Biochemist: What is the target, and where does the antibody Fv sit on it?

Target sequence: MQPRDPSRDVGAPAPASQEPVRTCVGCRGRASRSVLVRVVQVDGRAVVDEHRRMPGRGAWLHPDPACLAQALKRRALPRALRVSELDVAGLAVG

Starting Fv: VH: QVQLVQSGAEVKKPGASVKVSCKASGYTFTAYDIHWVRQAPGQGLEWIGYIYPQSGSTYYNQKFKNRVTMTRDTSTSTAYMELSRLRSEDTAVYYCARLDTLDDDAIEALGIWGQGTTLTVSS VL: DIQMTQSPSSLSASVGDRVTITCKASQSDSELLSSFLNWYQQKPGKAPKLLIYAASSLQSGVPSRFSGSGSGTDFTLTISPVQAEDFATYYCQQELDSPWTFGAGTKLELK

Structural biologist: It is a YlxR domain-containing protein from Actinomycetes. The arginine-rich site spans target Val21 to Arg30, Arg57, and a partly helical stretch from Gln70 to Glu85. Numbering runs sequentially along each chain. All structures and outcomes here are predicted, not measured.

Biochemist: What does heavy-chain p.Ile107Phe do?

Structural biologist: Predicted affinity is lower, so the start remains our template, the best design so far. Isoleucine rests against target Thr23 and Arg28. The variant cannot be placed reliably; perhaps the ring is too bulky.

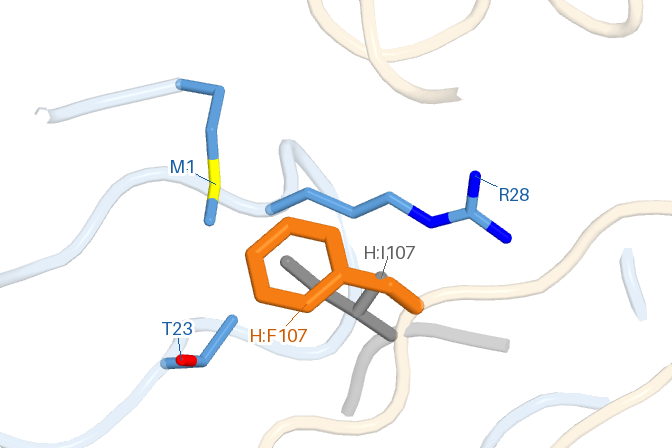
Heavy-chain p.Ile107Phe, old side chain gray and new orange, with target Thr23 and Arg28 in blue. The close-ups each come from a single predicted structure, whose polar contacts are dashed; only those that persist from model to model count as bonds in the text.

Biochemist: And heavy-chain p.Tyr32His and p.Ala106Asp with light-chain p.Glu95Asp?

Structural biologist: This step also lowers predicted affinity. In the template, heavy-chain Tyr32 has no stable contact, heavy-chain Ala106 lies against target Thr23 and Val25, and light-chain Glu95 pairs with target Arg28. Burying a charge beside valine may be costly, but no dependable structure shows it.

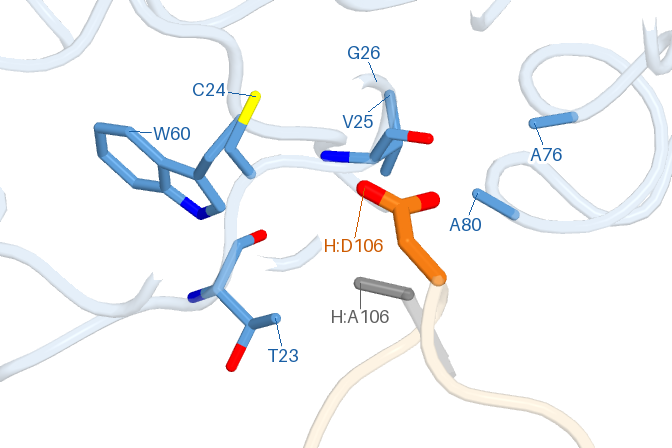
Heavy-chain p.Ala106Asp overlaid on the template's pose, with target Thr23 and Val25.

Biochemist: What about heavy-chain p.Asp104Ile and p.Glu108Tyr with light-chain p.Asp97Arg?

Structural biologist: Predicted affinity falls below the template's. Heavy-chain Asp104 hydrogen-bonds to target Thr23, heavy-chain Glu108 forms salt bridges with target Arg28 and Arg79, and light-chain Asp97 with target Lys73. The variant's placement is uncertain, but removing these acids plausibly suits a basic surface poorly.

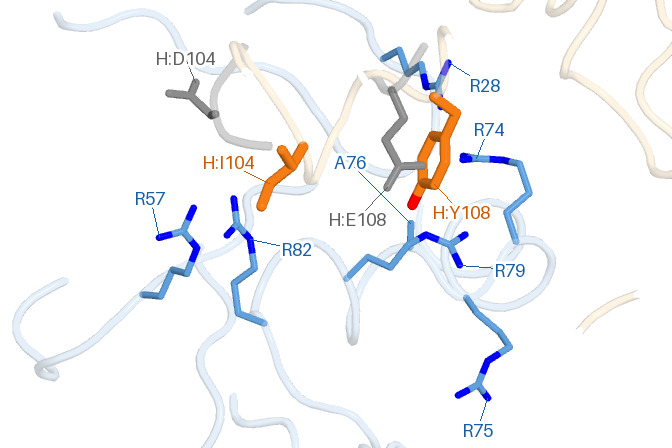
Heavy-chain p.Glu108Tyr and p.Asp104Ile overlaid on the template's pose, with target Arg28, Arg57 and Arg79.

Biochemist: Next, heavy-chain p.Ala31Ser and p.Ala106Val with light-chain p.Ser35Asn?

Structural biologist: Predicted affinity is much higher, and this becomes the template. Heavy-chain Val106 still meets target Thr23 and Val25, perhaps filling the space better, though alanine's backbone hydrogen bond to target Arg28 goes. Light-chain Asn35, like serine, bonds to the backbone of target Cys27, and heavy-chain residue 31 has no lasting contact either way. No single change can take the credit.

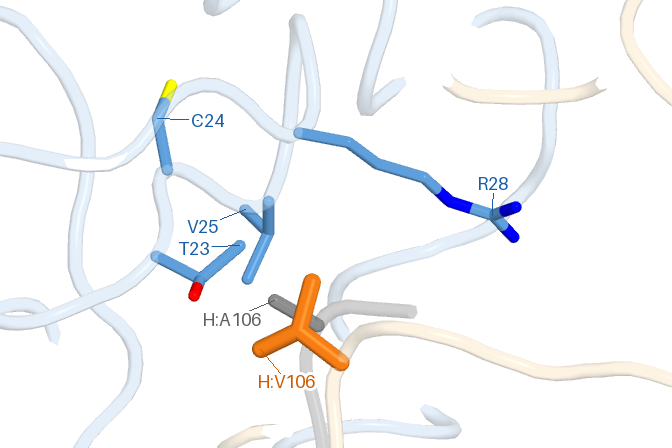
Heavy-chain p.Ala106Val with target Thr23, Val25 and Arg28.

Biochemist: How does heavy-chain p.Asp105Asn fare?

Structural biologist: Predicted affinity is about the same, so the template keeps aspartate. Salt bridges to target Arg57 and Arg82 give way to a hydrogen bond with Arg82, suggesting that a neutral polar group suffices.

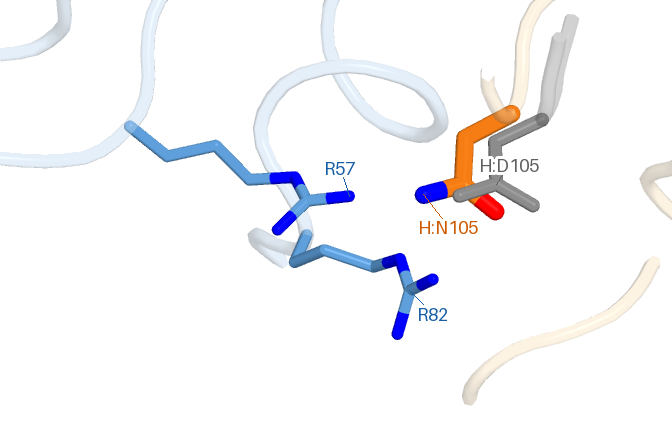
Heavy-chain p.Asp105Asn with target Arg57 and Arg82.

Biochemist: And heavy-chain p.Glu108Gln with light-chain p.Leu32Gly and p.Asn35Ser?

Structural biologist: They give much lower predicted affinity, with no trustworthy placement. Glutamine lacks the charge that pairs with target Arg28 and Arg79, and glycine lacks the side chain that covers target Cys27. Either could matter, as could the return to serine.

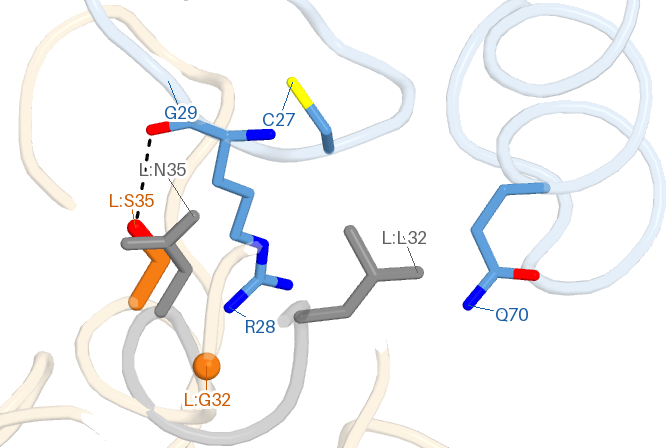
Light-chain p.Asn35Ser and p.Leu32Gly with target Cys27, Arg28 and Gln70.

Biochemist: What happens with heavy-chain p.Gln54Gly?

Structural biologist: Predicted affinity is higher, and the change joins the template. Glutamine has no steady contact in the preceding template. Glycine only grazes target Ser84, but heavy-chain Tyr52 gains a hydrogen bond to the backbone of target Val83, so the loop may settle closer.

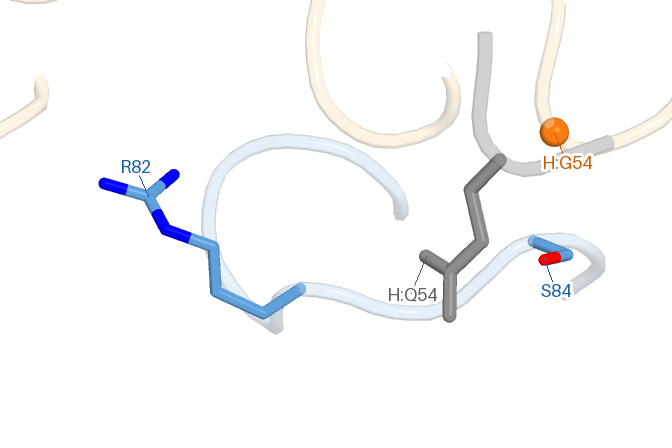
Heavy-chain p.Gln54Gly with target Arg82 and Ser84.

Biochemist: And heavy-chain p.Asp33Ser?

Structural biologist: That lowers predicted affinity. Aspartate forms a salt bridge with target Arg79, which the short, neutral serine hardly reaches. The lost pairing is the likely cause.

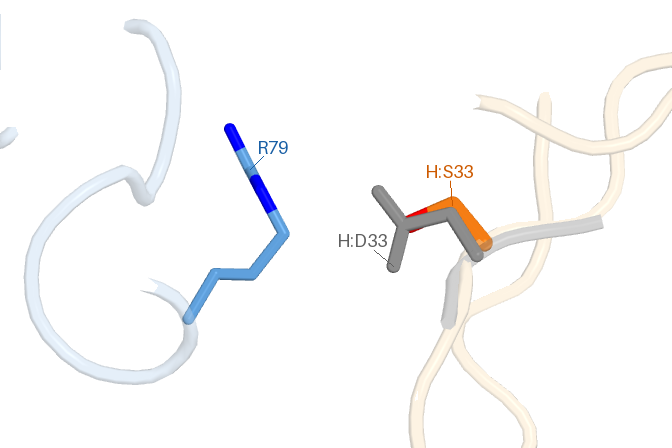
Heavy-chain p.Asp33Ser with target Arg79.

Biochemist: What about heavy-chain p.Ser55His?

Structural biologist: Predicted affinity is lower, so serine stays. It merely brushes target Ser84 and Glu85, whereas histidine hydrogen-bonds to the Ser84 backbone. The contacts do not explain the decline.

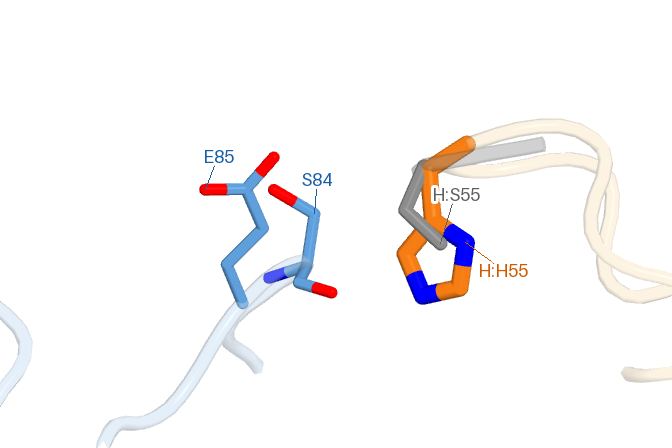
Heavy-chain p.Ser55His with target Ser84 and Glu85.

Biochemist: And heavy-chain p.Tyr52Arg?

Structural biologist: Higher predicted affinity makes this the new template. Tyrosine's contacts with target Val83 and Ser84 are exchanged for a hydrogen bond to the backbone of target Arg75 and packing against target Arg79. Heavy-chain Tyr50 now leans on that Arg75, and heavy-chain Ser57 hydrogen-bonds to it. These gains apparently outweigh placing a positive charge near both arginines.

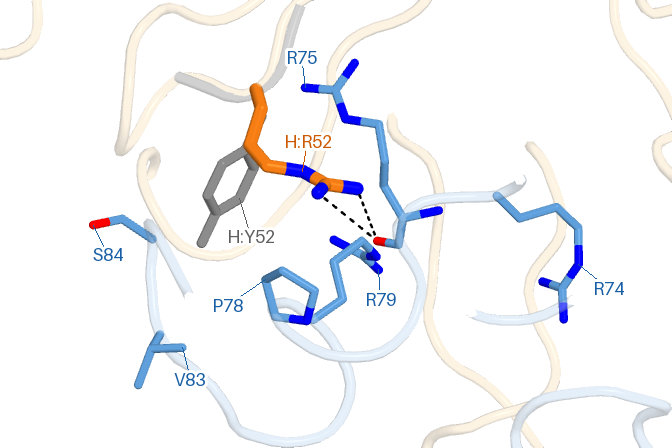
Heavy-chain p.Tyr52Arg with target Arg75, Arg79, Val83 and Ser84.

Biochemist: Next, heavy-chain p.Tyr50Arg and p.Gly54Tyr with light-chain p.Phe36Ile?

Structural biologist: Predicted affinity is far lower, and the binding arrangement is unresolved. The step removes the heavy-chain ring on target Arg75 and the light-chain ring on target Cys27, Arg28 and Arg74, while adding bulk near target Ser84. Aromatic faces suit arginine's flat end, so losing them may contribute.

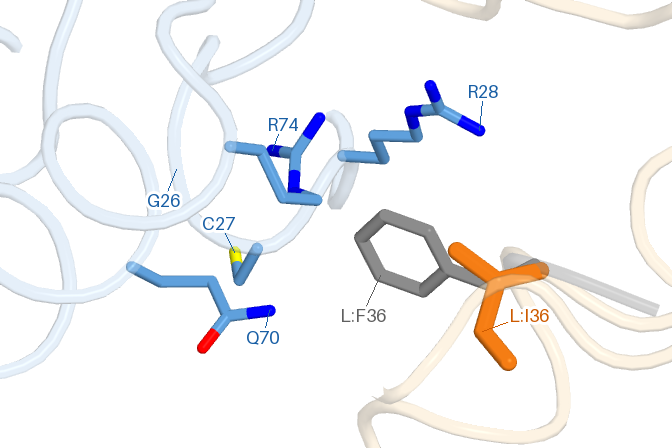
Light-chain p.Phe36Ile overlaid on the template's pose, with target Cys27, Arg28 and Arg74.

Biochemist: How about heavy-chain p.Thr101Asn with light-chain p.Phe36Tyr and p.Glu95Asp?

Structural biologist: Predicted affinity drops sharply. Heavy-chain Asn101 gains a hydrogen bond to target Arg79. Light-chain Tyr36 bonds to the backbone of target Gly26 but leaves Cys27, and light-chain Asp95 pairs with target Arg74 instead of Arg28. The new bonds may not repay the disturbance around target Cys27 and Arg28.

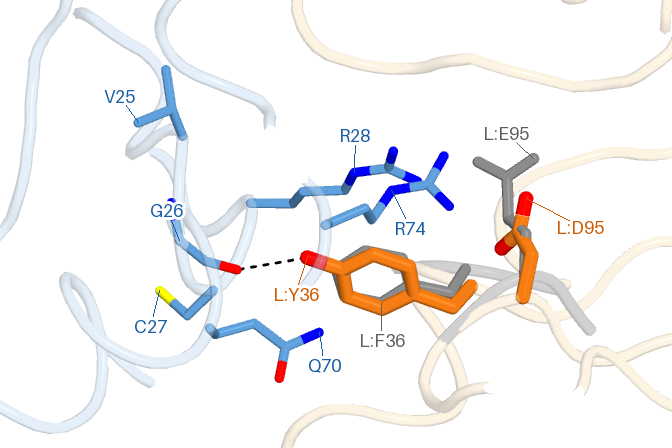
Light-chain p.Phe36Tyr and p.Glu95Asp with target Gly26, Cys27, Arg28 and Arg74.

Biochemist: And heavy-chain p.Asp104Ala with light-chain p.Asn35Ser and p.Phe36Tyr?

Structural biologist: Again, predicted affinity is much lower. Alanine gives up aspartate's hydrogen bonds to target Thr23 and its salt bridge with target Arg30. Serine keeps asparagine's contacts, while tyrosine again trades target Cys27 for Gly26. Both the lost acid and the added hydroxyl are suspects.

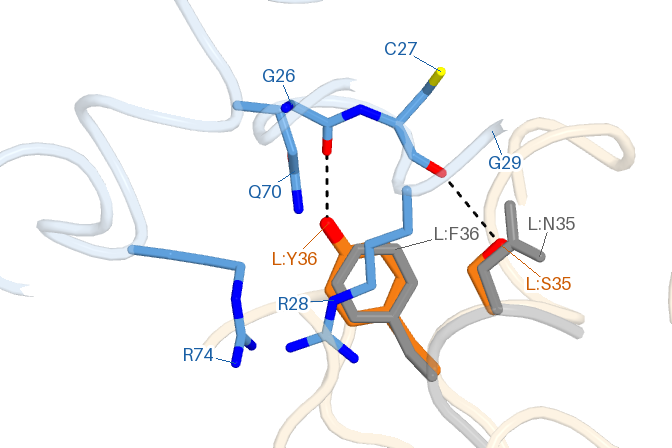
Light-chain p.Phe36Tyr and p.Asn35Ser with target Gly26, Cys27 and Arg28.

Biochemist: What of heavy-chain p.Val106Ala with light-chain p.Leu32Asn and p.Glu95Asp?

Structural biologist: Predicted affinity is essentially unchanged, and the template stands. Alanine keeps target Thr23 and Val25 and regains its backbone bond to target Arg28. Light-chain Asn32 loses leucine's hold on target Cys27 and Gln70, while light-chain Asp95 retains the Arg28 salt bridge. These positions seem tolerant, though effects could cancel.

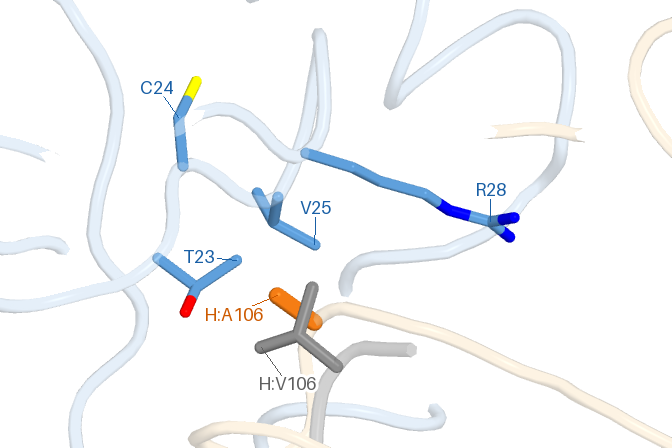
Heavy-chain p.Val106Ala with target Thr23, Val25 and Arg28.

Biochemist: What does light-chain p.Asn35Asp do?

Structural biologist: It makes predicted affinity much lower. Asparagine hydrogen-bonds to the backbone of target Cys27 and lies against target Arg28. The variant has no reliable structure, but aspartate's side chain cannot donate a hydrogen bond as asparagine and serine can, which may be the reason.

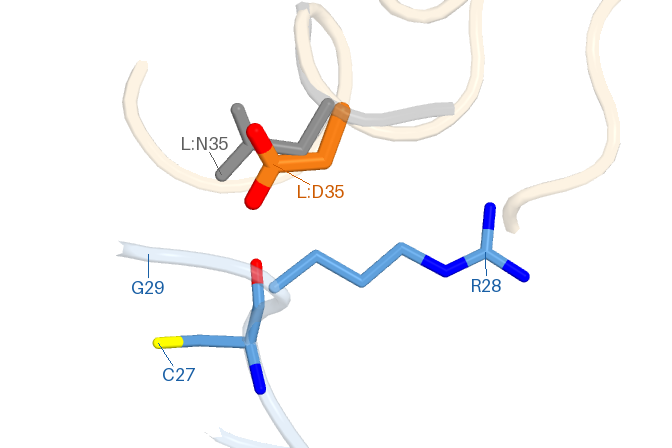
Light-chain p.Asn35Asp overlaid on the template's pose, with target Cys27 and Arg28.

Biochemist: And heavy-chain p.Tyr32Asp with light-chain p.Asn35Trp and p.Asp97Tyr?

Structural biologist: Predicted affinity is far below the template's, with no clear docking. Tryptophan may crowd target Cys27 and Arg28, and tyrosine cannot keep the salt bridge to target Lys73. The heavy-chain change removes no steady contact but could still contribute.

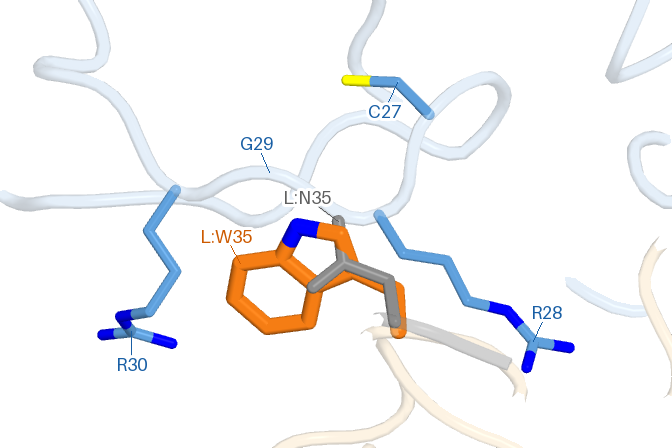
Light-chain p.Asn35Trp overlaid on the template's pose, with target Cys27, Arg28 and Gly29.

Biochemist: How does heavy-chain p.Tyr32Trp fare?

Structural biologist: Predicted affinity is much lower. Neither ring holds a stable target contact, yet heavy-chain Glu108 loses its salt bridge with target Arg28 and its packing against target Arg79. The larger ring may displace the neighbouring loop.

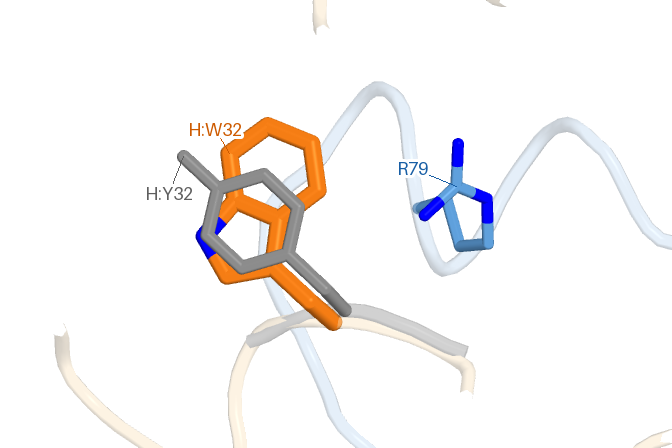
Heavy-chain p.Tyr32Trp with target Arg79.

Biochemist: Which design ranks best overall?

Structural biologist: The template carrying heavy-chain p.Ala31Ser, p.Tyr52Arg, p.Gln54Gly and p.Ala106Val with light-chain p.Ser35Asn. Its predicted affinity is much higher than the start's, and its interface is confidently modelled.

Its sequence: VH: QVQLVQSGAEVKKPGASVKVSCKASGYTFTSYDIHWVRQAPGQGLEWIGYIRPGSGSTYYNQKFKNRVTMTRDTSTSTAYMELSRLRSEDTAVYYCARLDTLDDDVIEALGIWGQGTTLTVSS VL: DIQMTQSPSSLSASVGDRVTITCKASQSDSELLSNFLNWYQQKPGKAPKLLIYAASSLQSGVPSRFSGSGSGTDFTLTISPVQAEDFATYYCQQELDSPWTFGAGTKLELK

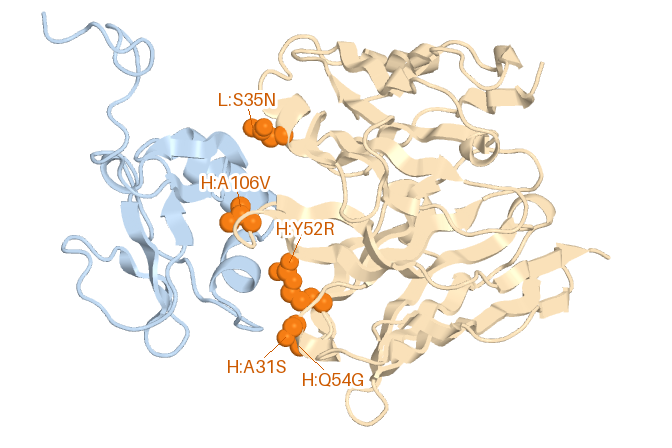
The whole final complex, target pale blue and binder pale orange, with side chains that differ from the start as orange spheres.

Biochemist: So what does this target want from a binder?

Structural biologist: The predictions favor acids facing its basic residues: heavy-chain Asp33 at target Arg79 and, judging from combined changes, heavy-chain Asp104 and Glu108 and light-chain Asp97. Light-chain 95 can reach target Arg28 with either acid, and heavy-chain 105 can be neutral. They also favor aliphatic residues at heavy-chain 106 and 107 against target Thr23, a small hydrogen-bond donor at light-chain 35 for target Cys27, and the rings of light-chain Phe36 and heavy-chain Tyr50. Heavy-chain 54 does better as glycine, and heavy-chain 52 as arginine.

They disfavor larger rings at heavy-chain 32, rings at heavy-chain 55 and 107, and aspartate at light-chain 35. Even on this basic surface, local fit appears able to override charge.